# Shaping a nanobody against an Arm DNA-binding domain

The target is an Arm DNA-binding domain-containing protein from Enterobacterales, or possibly one domain of it: MTQYRQQNNKNDGITQRNTDVLTDKKLKSLKPEGKLYKLSDRDGLYVAVSKTGVISFRYDYRFNRCRDTITFGRYSDDGITLAEARNLLLEAKKLLNSGVSPASS

The starting binder is a nanobody (VHH): QVQLQESGGGLVQAGGSLRLSCAASGITNSYENMAWYRQTPGKQRERIAIILAFNLTLYVDSVKGRFTISRDDAKNTMYLQMNSLIPEDTAVYYCNLRLFDDWDEDSFWGRGTQVTVSS

Predicted complex (target, then binder):
């Protein structure tokens, strides 16, 4: 079971609007900012940029009244692409909607 | 400390099959992100399969339909079933674990296991 412990960074003024999806150009331009920050894509997918500049694709979900986060992978030459992250999100949502637990692997 | 150990490599005729295993130790929780990579001499290491939460999987096109990644959380072991092998699959295969947090990522690698596919 995971709870939101930090409510202060959901809408920090750098969150994209739902109509302004991420692009590879935008992702390649992201720089570390001394703290974790997030930019939205579509359908609840977002990237998190770590304090050292690692870009990861993530999705926050609820299952049985618990909140948790799935990390799909790193945006990098040897990681996953934006298109792959979007496809993984669709599959994760199908599993969640069918009642499959993330912990039941 | 996290340690990964591959096994199951070897020499196989084209069209044959192998199953690779990656035993993990030093892990306190379920894996978030495990993958198989391969590398041929003179080339960069290539990520070929990923397994995530929900047992979600991703494959590069060159192995899709022939390779299957899986894991057994009770044994802390990840597998790669490789079917319909071709000489182009000849490489050193590495298992990988990535952990992400707010600061950075930690990436752990096995020593590699050689797969050789003869024509």
């Amino acid at each position: 079971m995971t709870q939101y412990r930090q409510q202060n960074n959901k809408n920090d003024g750098i969150t994209q609007r739902n109509t302004d999806v991420l692009t590879d150009k935008k992702l390649k331009s992201l720089k570390p900012e001394g703290k974790l920050y997030k930019l939205s894509d579509r359908d609840g997918l977002y990237v998190a940029v770590s304090k050292t500049g690692v870009i990861s694709f993530r999705y926050d979900y609820r299952f049985n009244r618990c909140r948790d986060t799935i990390t799909f992978g790193r945006y990098s030459d040897d990681g996953i692409t934006l298109a792959e992250a979007r496809n993984l999100l669709l599959e994760a949502k199908k599993l969640l909607n069918s009642g499959v637990s993330p912990a039941s692997s | 400390q996290v340690q990964l150990q591959e096994s199951g490599g070897g020499l196989v005729q084209a069209g044959g099959s192998l199953r690779l295993s990656c035993a993990a130790s030093g892990i306190t929780n379920s894996y978030e992100n495990m993958a198989w990579y391969r590398q041929t001499p003179g080339k960069q290491r290539e990520r070929i399969a990923i397994i995530l939460a929900f047992n979600l999987t991703l494959y590069v096109d060159s192995v899709k339909g022939r390779f299957t990644i899986s894991r057994d959380d009770a044994k802390n072991t990840m597998y790669l079933q490789m079917n319909s092998l071709i000489p182009e699959d000849t490489a050193v295969y590495y298992c990988n674990l990535r952990l992400f947090d707010d600061w950075d990522e930690d990436s752990f690698w096995g020593r590699g296991t050689q797969v050789t596919v003869s024509s």

The site spans target strands carrying Ile70, Phe72 and Arg74, a largely hydrophobic helical face running from Leu88 to Leu96, and loops around Lys51 and Asp78. Residues are numbered sequentially along each chain, without an antibody numbering scheme. Every structure and shift in binding described here is a model's prediction rather than a laboratory observation. Each variant is compared with the reference, meaning the best design so far.

## N55P

The binder's Asn55, in CDR2, has no steady contact with the target. What happens if proline takes its place?

Predicted binding is much weaker, and the starting design remains the reference. Pro55 grazes target Leu95, while binder Asn33, Tyr37 and Ala53 lose contacts with target Phe72, Asp78 and Ile70, respectively. Proline's rigid backbone may distort the loop and disturb how the binder sits.

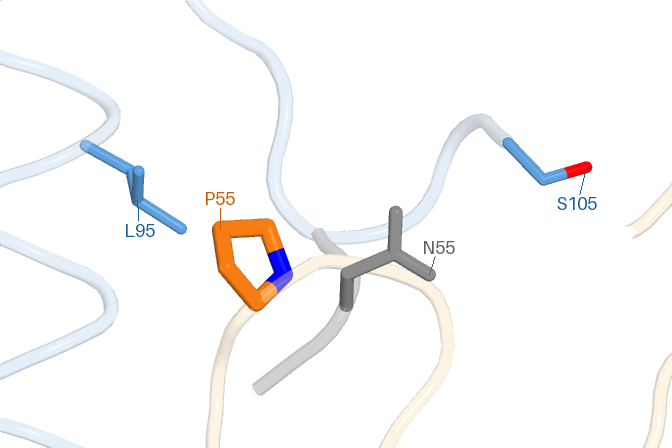
N55P near target Leu95 and Ser105, with the old side chain in gray, the new one in orange and target residues in blue. The close-ups each come from a single predicted structure, whose polar contacts are dashed; the text counts only contacts that most of the models share.

## F100M

In the binder's CDR3, Phe100 lies across target Ser56, Thr71, Gly73 and Arg74. How does methionine fare there?

The variant scores below the reference, so phenylalanine stays. Met100 only brushes target Thr71, and binder Asn33 loses its hydrogen bond, although binder Glu32 gains a salt bridge to target Arg74. A flexible chain probably covers these strands less well than a flat ring.

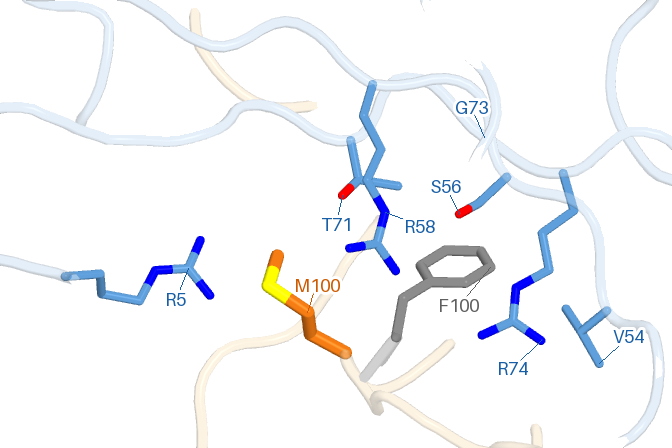
F100M with target Ser56, Thr71, Gly73 and Arg74.

## F54L

The binder's Phe54, in CDR2, touches target Ile70, Ala92, Leu95, Leu96, Ser101 and Pro102. What does leucine do in this mostly hydrophobic patch?

Predicted binding is improved, and F54L becomes the reference. Leu54 keeps contact with target Ala92, Leu96 and Pro102. Binder Leu56 now reaches target Phe72, though binder Leu58 leaves target Ile80. The smaller side chain may let the loop settle better, even while touching less of the target itself.

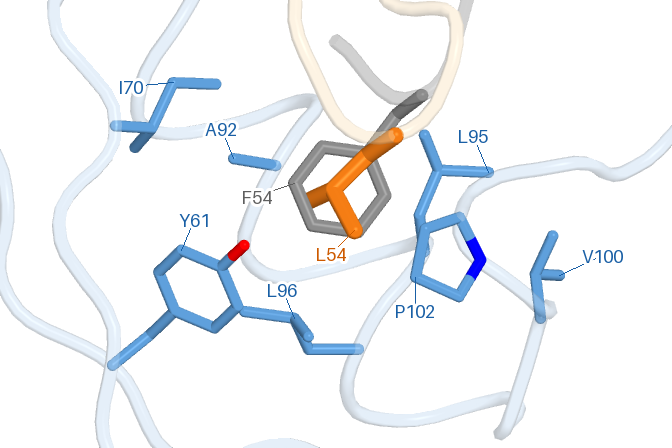
F54L among target Ile70, Ala92, Leu95, Leu96 and Pro102.

## L56I

Nearby in CDR2, binder Leu56 rests against target Phe72, Glu91, Ala92 and Leu95. What follows from using its isomer, isoleucine?

The change is predicted to weaken binding greatly and is dropped. Ile56 holds the helical contacts but misses target Phe72. Binder Asn33 and Tyr37 also lose their hydrogen bonds, and binder Arg47 its salt bridge to target Glu84. Branching closer to the backbone probably gives the wrong shape for reaching both helix and strand.

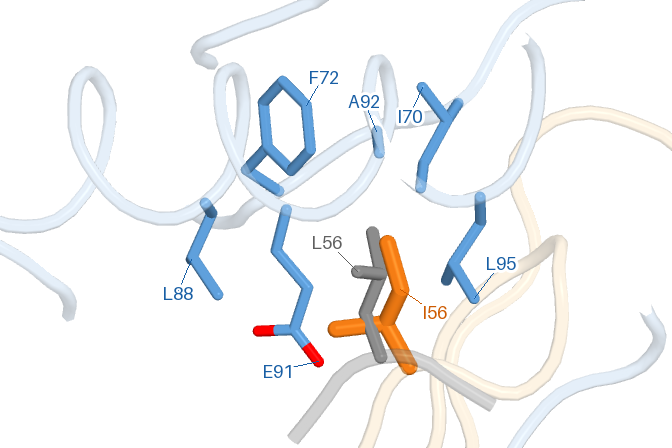
L56I with target Phe72, Glu91, Ala92 and Leu95.

## L54I

Binder Leu54 sits against target Ala92, Leu96 and Pro102. How does the same isomer swap play out here?

This variant scores far below the reference, which keeps Leu54. The binder shifts on the target, with Ile54 meeting target Ile70, Pro102 and Ala103, and contacts are lost as far away as CDR3. Phenylalanine, leucine and isoleucine are all hydrophobic, so shape seems to be what separates them at this position.

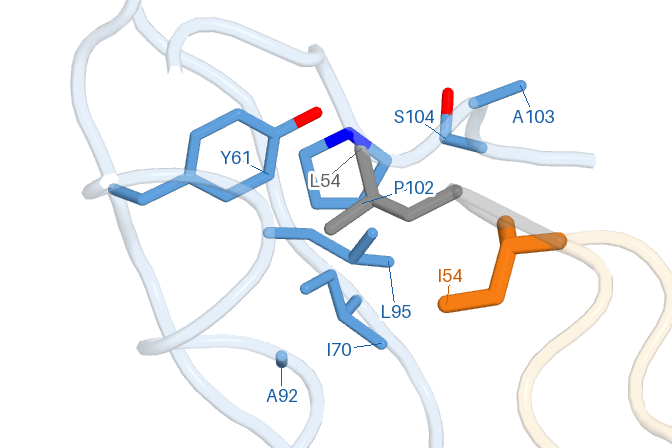
L54I with target Ile70, Ala92, Pro102 and Ala103.

## L52M

The binder's Leu52, also in CDR2, contacts target Phe72 and Leu88. What difference does an unbranched methionine make?

By the model, the variant is less likely to bind, and leucine is retained. Met52 touches the same residues, but binder Tyr37 loses its hydrogen bond to the backbone of target Asp78, and binder Arg47 its salt bridge to target Glu84. The longer chain may nudge these framework residues out of position.

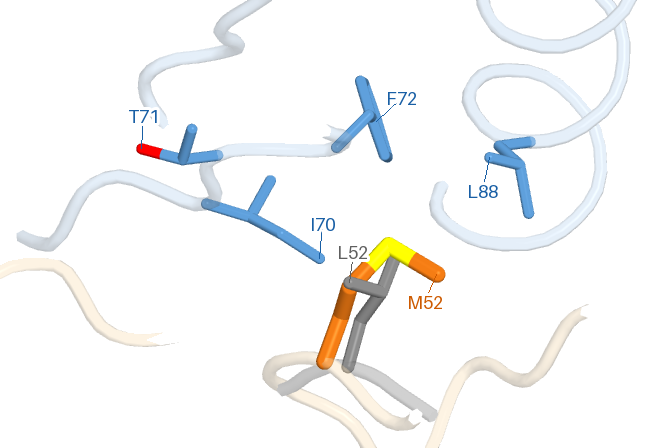
L52M beside target Phe72 and Leu88.

## F100A

Binder Phe100 still covers target Ser56, Thr71, Gly73 and Arg74. What if it is trimmed to alanine?

Predicted binding is sharply reduced, and the reference stands. Ala100 makes no lasting contact, and polar links from binder Asn33, Tyr37 and Arg47 are lost, despite new ones from binder Glu32 and Arg47. Together with the methionine variant, this suggests that the strand surface needs a broad side chain to cover it.

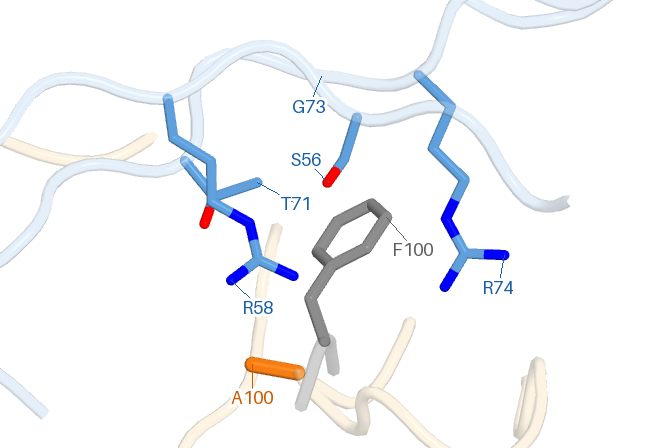
F100A over target Ser56, Thr71, Gly73 and Arg74.

## N55R

In the current reference, binder Asn55 just skims target Pro102. How does a long, positively charged arginine compare?

It scores far below asparagine and is not kept. Arg55 makes only glancing contact with target Leu95 and Val100, while binder Ala53 leaves target Ile70 and binder Phe100 leaves target Ser56. Since proline also fares poorly, asparagine may be supporting a particular turn in CDR2, a role it often plays in loops.

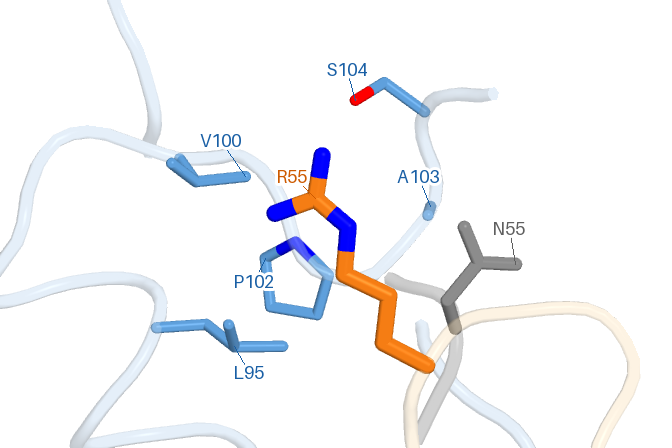
N55R near target Leu95, Val100 and Pro102.

## E105T

The binder's Glu105, in CDR3, leans on target Val54 and forms a salt bridge with target Arg74. What is the effect of a short, neutral threonine?

The model makes this variant much less likely to bind, so Glu105 stays. Thr105 scarcely reaches either partner, and polar contacts from binder Asn33, Tyr37 and Arg47 disappear too. Glutamate probably supplies both the length and the charge needed to pair with the target's arginine.

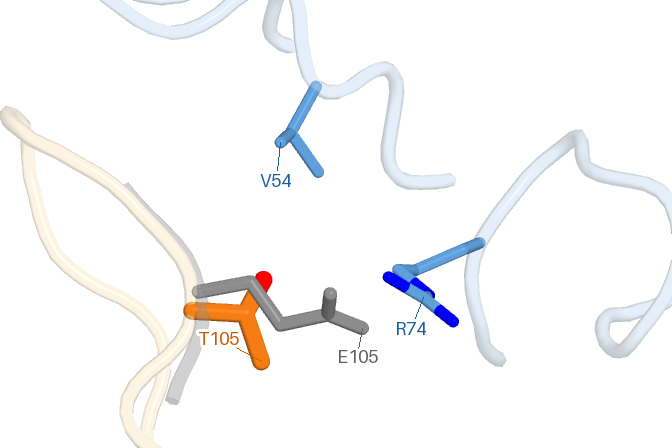
E105T beside target Val54 and Arg74.

## N33D

In CDR1, binder Asn33 hydrogen-bonds to the backbone of target Phe72. What happens with aspartate, which is similar in shape but charged?

Predicted binding is far weaker, and the change is set aside. The model cannot place this variant reliably, so its contacts offer no explanation. One possibility is that asparagine donates a hydrogen bond to a backbone carbonyl, which a negatively charged aspartate cannot do.

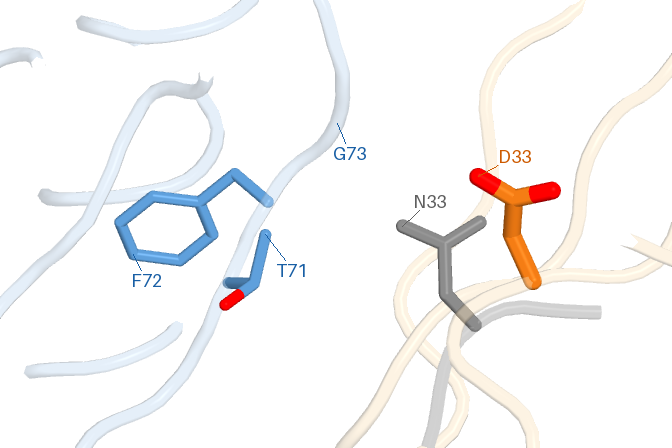
N33D with target Thr71, Phe72 and Gly73.

## D104G

Binder Asp104, in CDR3, touches target Thr52 and hydrogen-bonds to it. What comes of replacing it with glycine?

The change is predicted to strengthen binding, making F54L+D104G the reference. Gly104 has only faint contact with target Ser50, Thr52 and Val54, so the contacts do not explain the gain. Glycine may allow a more comfortable loop conformation, or spare the cost of partly burying a charge.

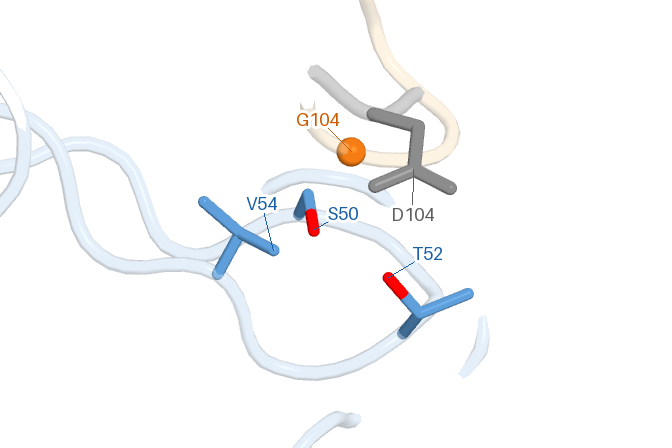
D104G near target Ser50, Thr52 and Val54.

## L56I

With Gly104 in place, binder Leu56 still meets target Phe72, Glu91, Ala92 and Leu95. How does isoleucine do in this setting?

It scores below the new reference, and Leu56 remains. Ile56 again keeps the helix and loses target Phe72, this time without losses elsewhere. That supports the idea that leucine's reach to the strand matters in itself.

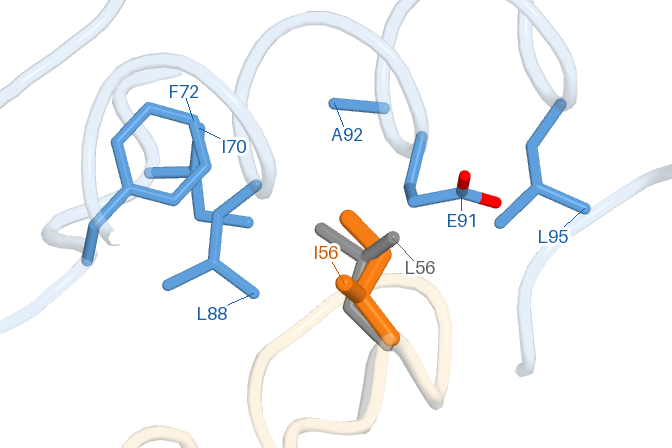
L56I among target Phe72, Glu91, Ala92 and Leu95.

## W103D

The binder's Trp103, in CDR3, lies against target Lys51, while its backbone hydrogen-bonds to target Ser50 and Thr52. What happens when aspartate replaces the large ring?

Predicted binding is essentially unchanged, and the reference keeps tryptophan. Asp103 forms a salt bridge with target Lys51 and retains a backbone hydrogen bond to Thr52, while binder Leu54 picks up target Tyr61. Charge pairing may roughly repay the lost packing and hydrogen bonding.

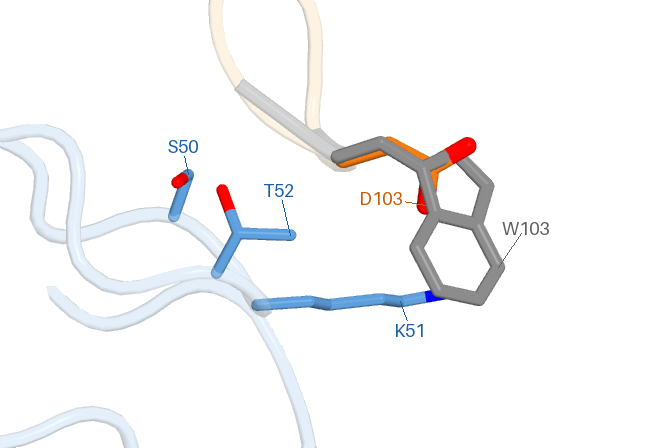
W103D beside target Ser50, Lys51 and Thr52.

## L52M

Binder Leu52 continues to touch target Phe72 and Leu88. How does methionine compare now that CDR3 carries Gly104?

Predicted binding is again reduced, leaving the reference as it is. Met52 keeps both partners, but the binder's Tyr37 hydrogen bond and Arg47 salt bridge vanish as before, and binder Glu105 loses its packing against target Arg74. The repeated pattern suggests that position 52 helps set how the rest of the binder meets the target.

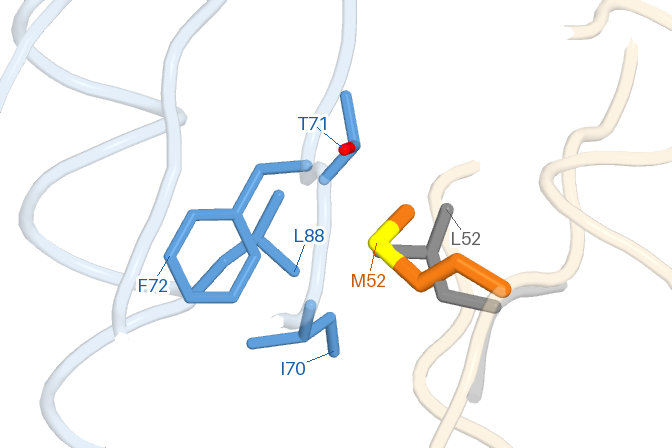
L52M with target Ile70, Thr71, Phe72 and Leu88.

## R98L

Binder Arg98, in CDR3, forms a salt bridge with target Asp78 but also sits near the like charge of target Arg74. Which way does a neutral leucine tip the balance?

The variant is much less likely to bind, by the model, and is not carried forward. Leu98 loses the salt bridge and only grazes target Arg74. The attraction to Asp78 apparently outweighs any repulsion between the arginines.

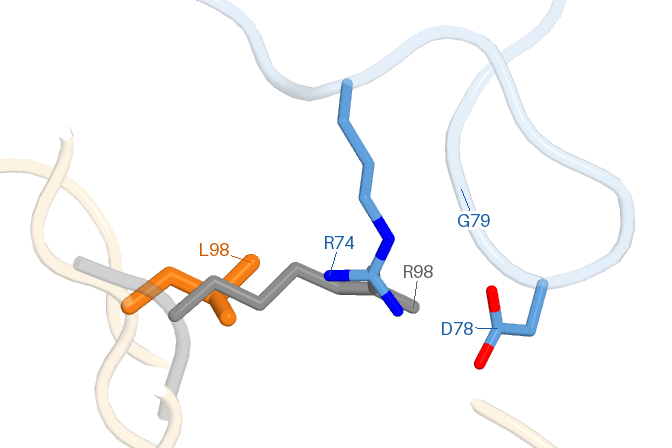
R98L with target Arg74, Asp78 and Gly79.

## S30N

The binder's Ser30, in CDR1, has no stable partner on the target. What does asparagine do there?

The variant scores about level with the reference, which keeps serine. Asn30 likewise makes no steady contact, and a new contact between binder Leu54 and target Tyr61 brings no clear benefit. This position probably lies too far from the site for a modest polar change to matter.

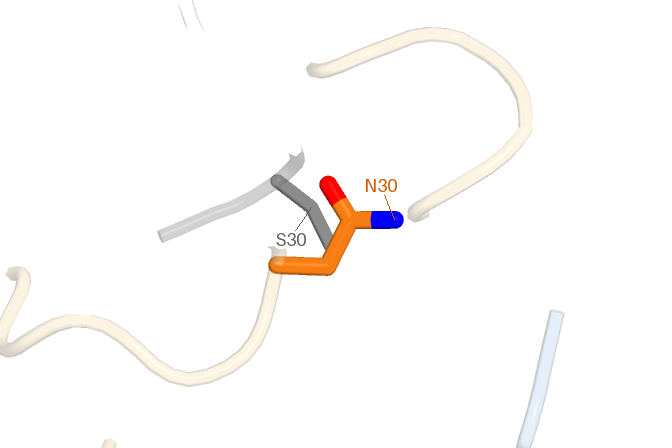
S30N, with no target residue close enough to be drawn.

## The resulting design

The best design is F54L+D104G, which scores far above the start and has a confidently predicted interface. Its sequence is: QVQLQESGGGLVQAGGSLRLSCAASGITNSYENMAWYRQTPGKQRERIAIILALNLTLYVDSVKGRFTISRDDAKNTMYLQMNSLIPEDTAVYYCNLRLFDDWGEDSFWGRGTQVTVSS

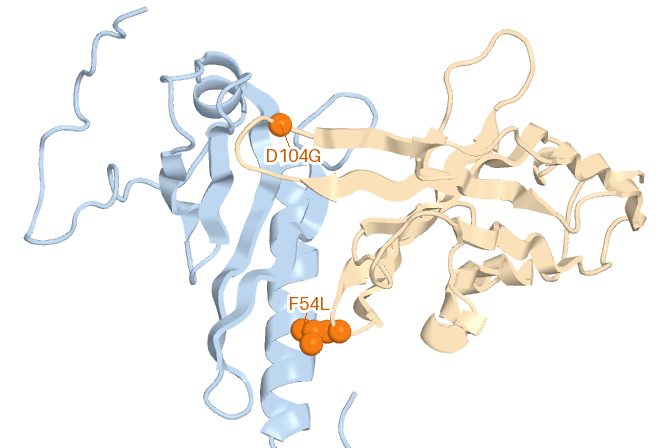
The whole final complex, with the target in pale blue, the binder in pale orange and the changes F54L+D104G as orange spheres.

## What this target wants from a binder

The predictions favor closely fitted hydrophobic side chains in CDR2. Leucines at binder positions 52, 54 and 56 together cover target Phe72 and the helical face, and each scores above the alternatives tried. On the strands, the model prefers the flat ring of binder Phe100 to methionine or alanine.

Around that core, the favored design pairs binder Arg98 with target Asp78, binder Glu105 with target Arg74, and binder Asn33 with the backbone of target Phe72. The binder's framework residues Tyr37 and Arg47 add polar contacts that often vanish in lower-scoring variants, though neither is changed directly.

The model also prefers binder Asn55 and Gly104, perhaps for loop shape, and tolerates aspartate at 103 and asparagine at 30. It argues against isoleucine at 54 or 56, methionine at 52, proline or arginine at 55, aspartate at 33, and giving up the salt bridges at 98 and 105.